The starting design is a helical minibinder of 80 residues that sets its first and third helices, with neighbouring loops, against a bacterial thiol reductase thioredoxin. All structures and outcomes here are computed, and none has been tested experimentally.

Target: MDINRQYAAREPSRAEIDALTEPLVLEFGAPWCGYCREMQPLLEAALSNYSGVRHLKIEDGKGRRLGRLFGVKLWPTLIFMRNGEEMERLVRPDSAESIGAAMKKAFVPA

Starting design: GEEEEENLTDSEREFIYLLKRMVAFRKAGDFEGARRFLEANGMNRKMIRNFAQAIRRYAEDEGDVKAMRAYEFIMEMLRQ

Backbone model:
């Protein structure tokens, strides 16, 4: 399990995100956000059931572009991507089960 | 201004709210009240330091003296 507990040092461009071909979970938040703190163990639990899923932890806020490009309004937001395409998103998820369901829907073909 | 507030995300509005509360605690000189308020908003000591750094960056970008004083107040609070 390769979950990131620290926000990325550099914000990826949208093009860099779109070029990733792996199943991807984008996490948007802020290092002072209490809801983000509460979500972290839920995300870790859900990711523990998967291998081969990449996780990027991205700080959002004033002066940050990527969250704006994805239309992030509330922290934390999880965006589930496959081959540059957004498959699902969750806003302020409150259970590992809901995150796991979104991952299944996004990463496991029907 | 007012137009800028209309363009803020919900989470950015939360940041401004928390900052305004720190400005008020600073005016009152109330370190313990400020600490309890931030903890009630889900922040531990490391997160409070991160919040202060976000305030400093905001204050520098906006030229906001009151926000800069709130940053200084929080850093002093953490030394208590």
């Amino acid at each position: 399990m390769d979950i990131n507990r620290q926000y990325a040092a550099r914000e990826p461009s949208r093009a860099e995100i779109d070029a990733l071909t792996e199943p991807l979970v984008l996490e948007f938040g802020a290092p002072w956000c209490g809801y983000c703190r509460e979500m972290q163990p839920l995300l870790e639990a859900a990711l523990s059931n998967y291998s081969g899923v990449r996780h990027l932890k991205i700080e959002d806020g004033k002066g940050r572009r990527l969250g704006r490009l994805f239309g992030v309004k509330l922290w934390p937001t999880l965006i589930f991507m496959r081959n540059g395409e957004e498959m699902e998103r969750l806003v302020r998820p409150d259970s590992a089960e809901s995150i796991g369901a979104a991952m299944k829907k996004a990463f496991v073909p029907a | 201004g007012e137009e800028e507030e209309e363009n803020l995300t919900d989470s950015e509005r939360e940041f401004i709210y928390l900052l305004k509360r720190m400005v008020a605690f600073r005016k009152a000189g109330d370190f313990e009240g400020a600490r309890r308020f931030l903890e009630a908003n889900g922040m531990n000591r490391k997160m409070i330091r991160n919040f202060a750094q976000a305030i400093r960056r905001y204050a520098e970008d906006e030229g906001d003296v009151k926000a800069m004083r709130a940053y200084e107040f929080i850093m002093e609070m953490l030394r208590q």

The binder's F15, L18, M43, M47 and F51 surround the target's W32, with N50 against target P31. Binder D10 and S11 hydrogen-bond backbone to backbone with target K73. Binder E12, E14 and E62 form salt bridges with target R68, R92 and K62, respectively. Every change below is in the binder, and each variant is compared with the incumbent, the best design so far.

With N to A at position 50 and R to K at 57, predicted association improves greatly, and both changes are kept. In helix 3, A50 still rests on target P31 but gives up asparagine's hydrogen bond to that backbone. Position 57 loses a marginal contact with target E59. A small nonpolar group may suit the proline ring, though neither change is tested alone.

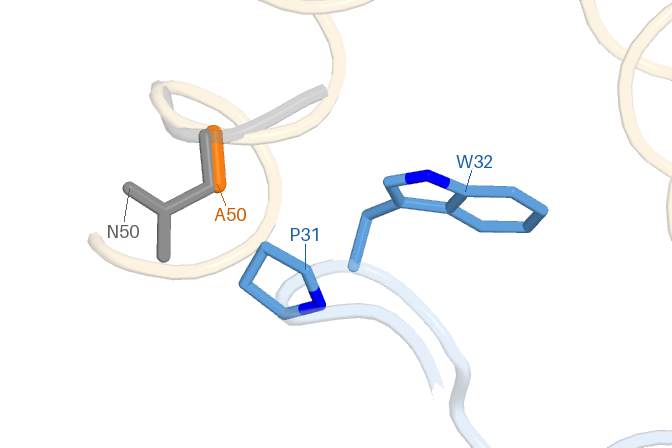
N to A at position 50 beside target P31 and W32, with the old side chain gray, the new one orange and the target blue. Dashes in these pictures mark polar contacts in a single prediction; the text counts only contacts that most of the models share.

Relative to the incumbent, a variant with E to N at position 12, L to F at 18, N to Y at 41 and A to S at 54 probably binds far worse. It has no reliable placement on the target. N12 lacks the charge that paired with target R68, and F18 may crowd target W32.

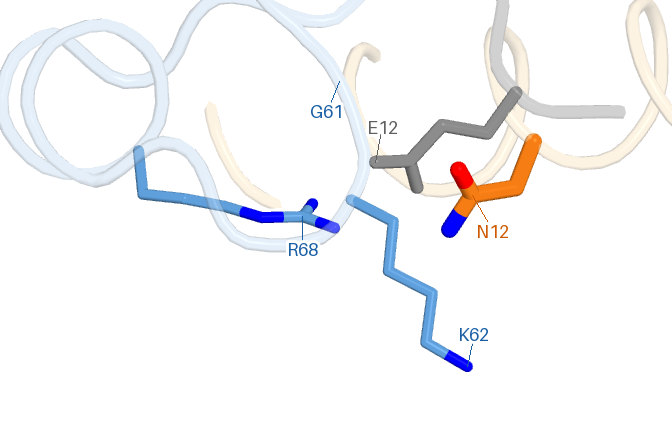
E to N at position 12, overlaid on the earlier pose, with target G61, K62 and R68.

N to S at position 44 and F to W at 51, against the incumbent: a large predicted advantage to the incumbent. The variant's position is uncertain. Serine offers target R37 less surface than N44 does, and tryptophan may be too bulky against target W32.

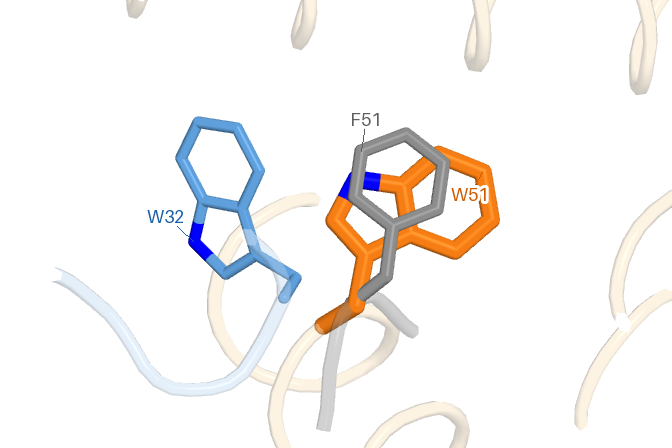
F to W at position 51, with target W32.

Calculations indicate that D to E at position 10, S to N at 11, N to D at 44 and R to K at 56 strongly disfavor complex formation. D44 gains a salt bridge with target R37, and N11 bonds to the backbone of target K73 and W75. However, positions 10 and 11 lose their backbone pairing with K73, which may matter more. Binder E12 also loses its bond to target K62, while position 56 stays off the interface.

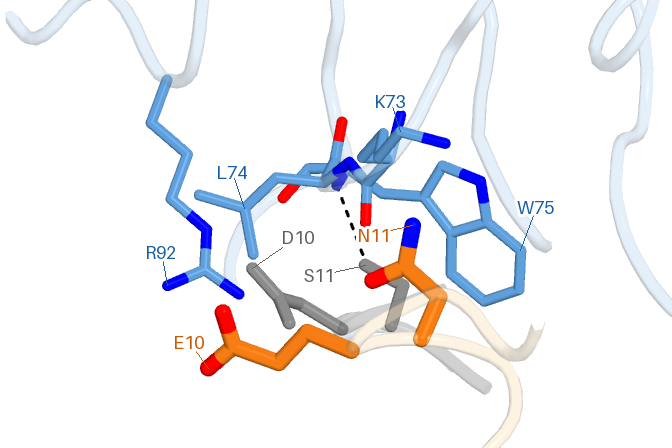
S to N at position 11 and D to E at 10, with target K73, L74, W75 and R92.

With E to Q at position 14, F to Y at 15, A to L at 50 and A to K at 54, modelled association deteriorates sharply. No dependable pose emerges. Q14 cannot form the salt bridge with target R92, and the other changes add bulk near target P31 and W32.

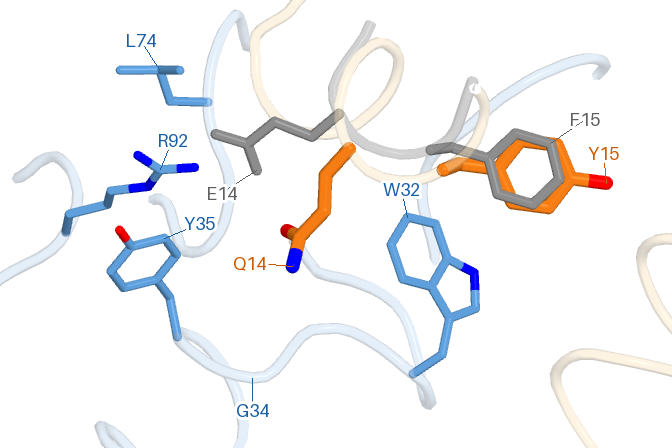
E to Q at position 14 and F to Y at 15, with target W32, L74 and R92.

A variant with T to G at position 9 and E to R at 62 probably binds much worse than the incumbent. Glycine gives up most of the loop's packing on target K73. Binder R62 puts a positive charge beside target K62, presumably turning attraction into repulsion. Binder M47 also leaves target C33, while D10 gains contact with target L74.

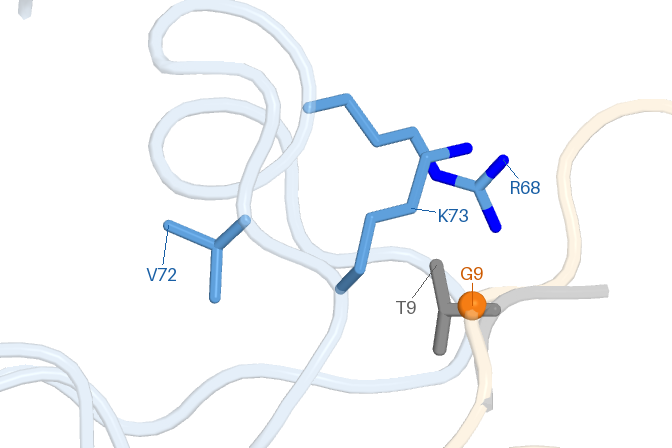
T to G at position 9, with target R68, V72 and K73.

For N to L at position 41, G to T at 42, F to W at 51 and E to W at 62, the computed advantage lies heavily with the incumbent. The variant cannot be placed with confidence. W62 removes the charge facing target K62, and threonine may distort the loop where G42's backbone bonds to target R37.

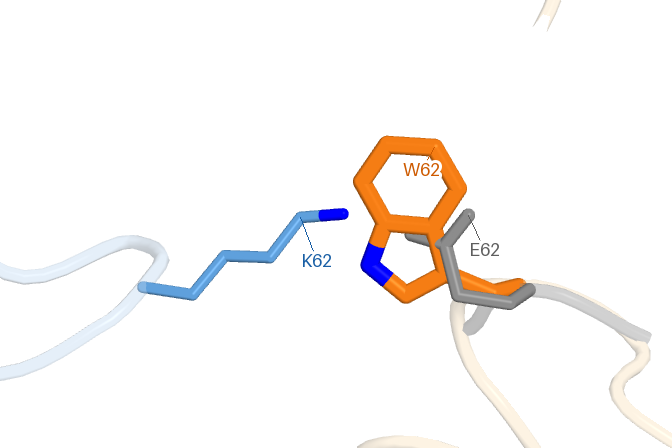
E to W at position 62, overlaid on the earlier pose, with target K62.

S to E at position 11, N to H at 41, G to K at 42 and A to L at 54 are calculated to weigh heavily against complex formation. The pose is unresolved. E11 enlarges a residue tucked against target L74 and W75, and K42 may bring a positive charge near target R37.

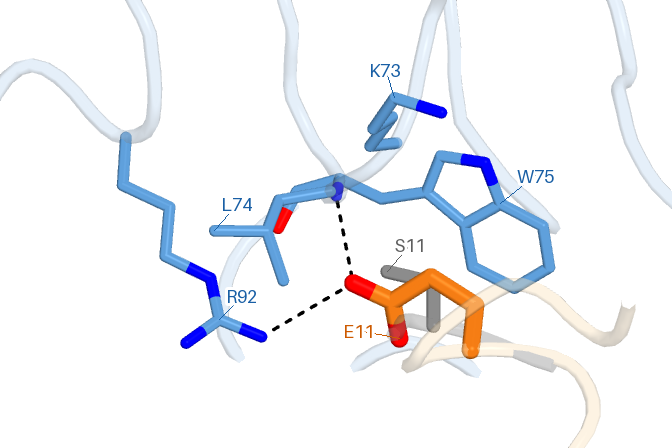
S to E at position 11, with target K73, L74, W75 and R92.

With F to Y at position 51 and E to N at 62, predicted association falls steeply. Y51 still lies against target W32, but neutral N62 only grazes target K62. The missing salt bridge is the visible loss, although the added hydroxyl may also carry a cost.

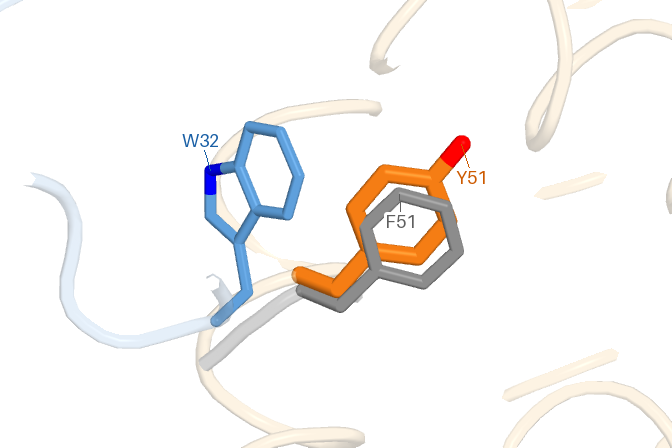
F to Y at position 51, with target W32.

Relative to the incumbent, S to N at position 11, M to L at 43, N to K at 44 and A to V at 50 probably weaken binding greatly. No clear docking results. K44 may repel target R37, and branched L43 and V50 may fit poorly on target W32 and P31.

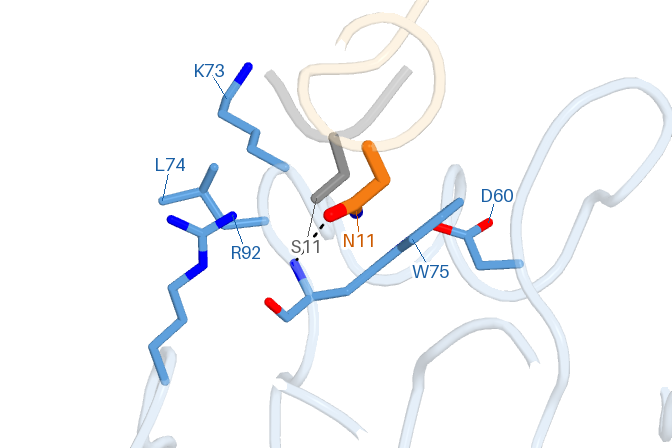
S to N at position 11, with target K73, L74 and W75.

F to Y at position 15 and F to H at 51, against the incumbent: the incumbent is predicted to win by far. The variant finds no trustworthy pose. Both phenylalanines lie against target W32, so the result suggests that this patch prefers nonpolar rings.

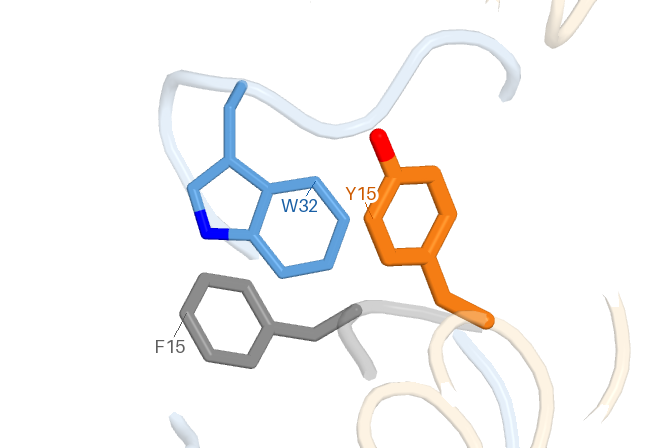
F to Y at position 15, with target W32.

In the calculations, N to D at position 44, M to V at 47, F to H at 51 and E to D at 62 strongly disfavor the complex. Its arrangement is uncertain. Valine probably cannot match M47's reach across target W32, C33 and R37, and H51 again adds polarity beside W32.

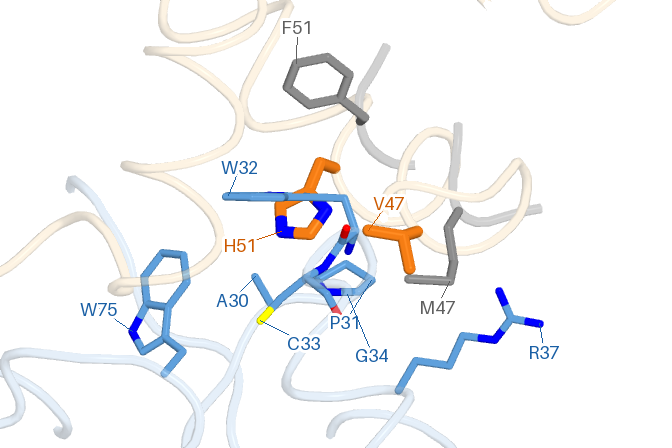
M to V at position 47 and F to H at 51, overlaid on the earlier pose, with target W32, C33 and R37.

With E to D at position 12, Y to E at 17, K to E at 46 and E to I at 60, predicted association improves, and all four changes carry forward. D12 keeps the salt bridge with target R68 but drops the bond to target K62's backbone. The other positions have no lasting target contact before or after, so contacts do not explain the gain. Added negative charge might suit this basic site.

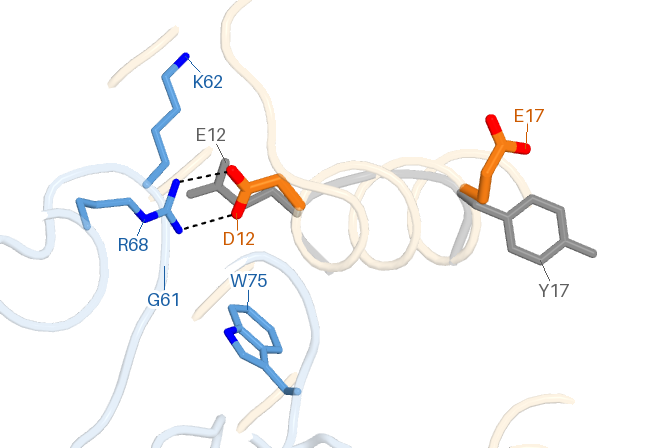
E to D at position 12 and Y to E at 17, with target G61, K62, R68 and W75.

A variant with D to Y at position 12, F to I at 15, A to I at 50 and K to L at 57 probably binds far worse than the new incumbent. Its placement is unreliable. It loses the acid facing target R68 and a ring on target W32, and may crowd target P31.

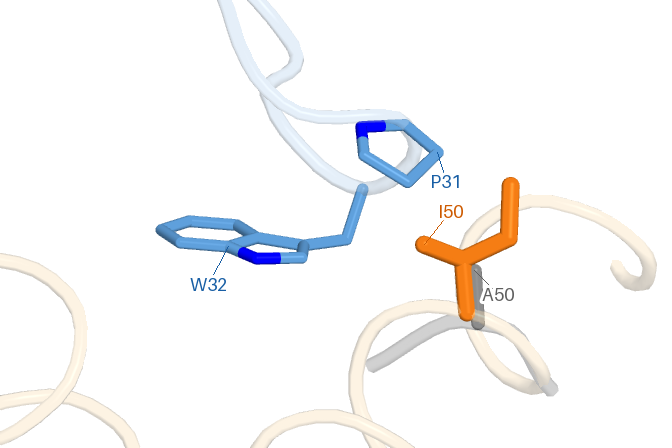
A to I at position 50, overlaid on the earlier pose, with target P31 and W32.

For L to Y at position 8, D to F at 12, M to W at 43 and E to D at 62, the modelled advantage goes to the incumbent by a wide margin. No pose is well supported. F12 cannot form a salt bridge with target R68, and W43 may overfill the space beside target W32.

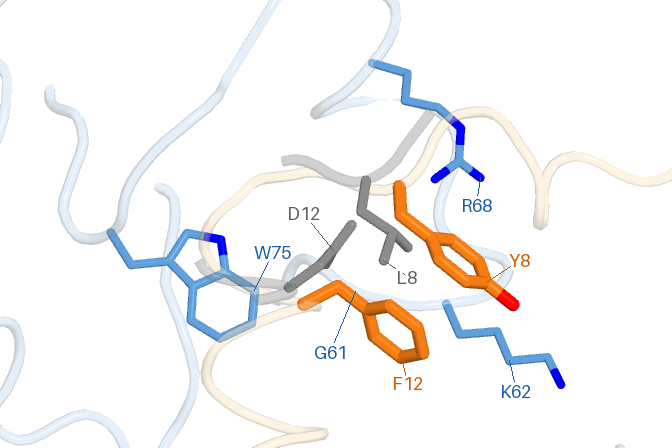
D to F at position 12 and L to Y at 8, with target G61, K62, R68 and W75.

Calculations indicate that F to Y at position 15, G to D at 42, A to F at 54 and E to D at 62 greatly hinder complex formation. Docking is again uncertain. F54 puts a large ring where alanine just reaches target W32, and the shorter D62 may fall short of target K62.

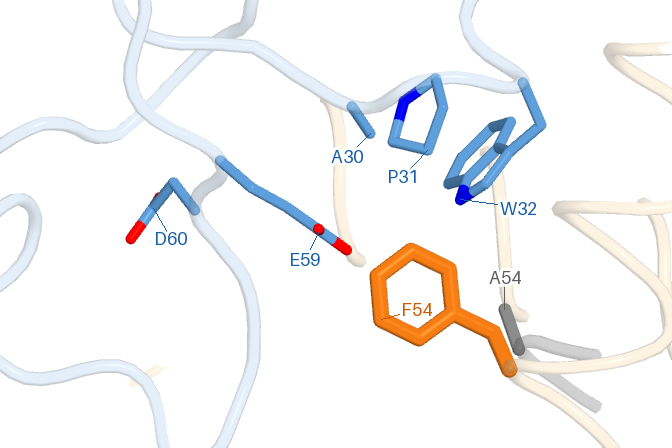
A to F at position 54, overlaid on the earlier pose, with target P31, W32 and E59.

With N to D at position 7, D to E at 10, D to E at 12 and E to K at 76, predicted association roughly holds, and the incumbent stays. D7's backbone bonds to target R68, and E10 keeps its pairing with target K73 while touching L74. E12 retains the R68 salt bridge and reaches target G61, K62 and W75. Position 76 remains off the interface. The extra contacts bring no evident gain.

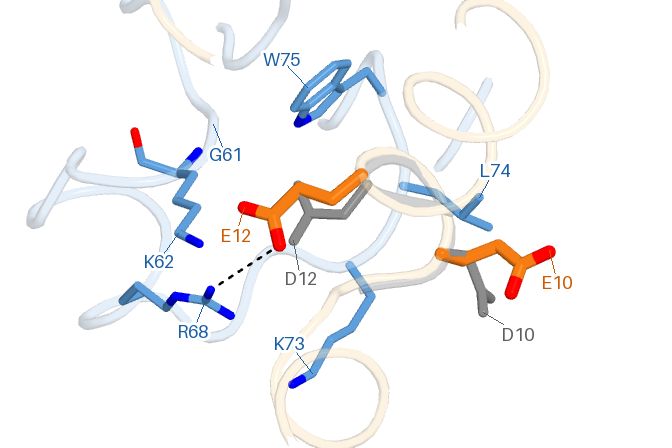
D to E at positions 12 and 10, with target K62, R68, K73 and L74.

Relative to the incumbent, S to E at position 11 with D to E at 12 probably binds much worse. E11 keeps serine's contacts and gains a salt bridge with target R92, while binder E14 loses its own. E12 still pairs with target R68 and regains the bond to target K62. Since E12 is tolerated in the previous variant, E11 is the likelier cause, perhaps by competing with E14.

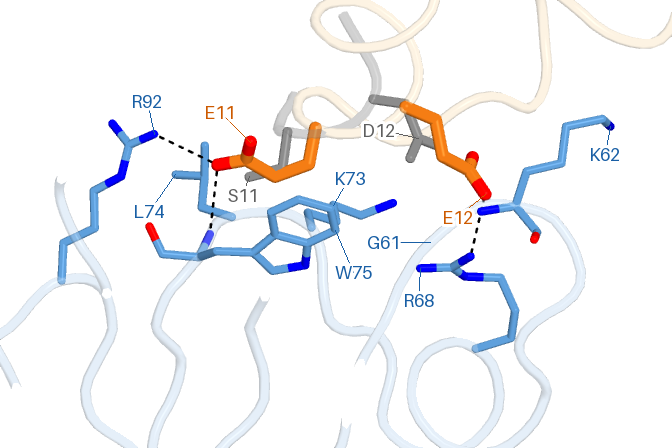
S to E at position 11 and D to E at 12, with target K62, R68, W75 and R92.

The best design overall carries D12, E17, E46, A50, K57 and I60. It has a confidently modelled interface and is predicted to bind far better than the start.

Final design: GEEEEENLTDSDREFIELLKRMVAFRKAGDFEGARRFLEANGMNREMIRAFAQAIRKYAIDEGDVKAMRAYEFIMEMLRQ

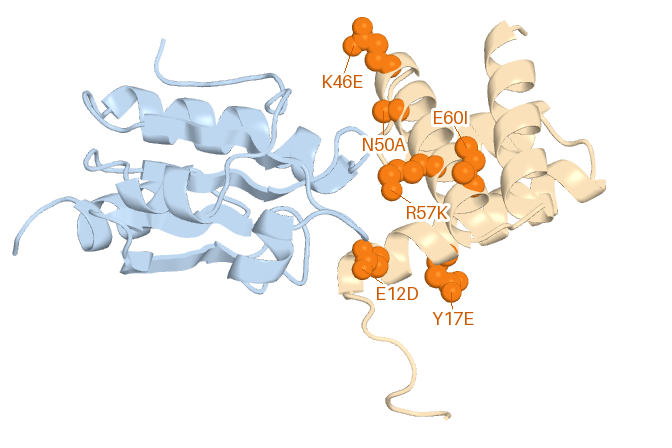
The final complex, with the target pale blue, the binder pale orange and side chains that differ from the start as orange spheres.

The predictions favor a nonpolar cradle for target W32, built from binder F15, L18, M43, M47 and F51, with a small A50 against target P31. They favor T9, D10 and a small S11 along target K73 to W75, with the backbone pairing intact, and G42 and N44 beside target R37. Acids suit the basic rim: D or E at binder position 12 for target R68, E14 for R92, and E62 for K62.

Because the changes come in groups, the cautions are inferences. The predictions argue against polar or larger rings at binder positions 15 and 51, extra bulk at 11, 42, 50 and 54, and neutral or positive replacements for the rim's acids. A new contact is not enough by itself, especially when it comes at the expense of an existing one.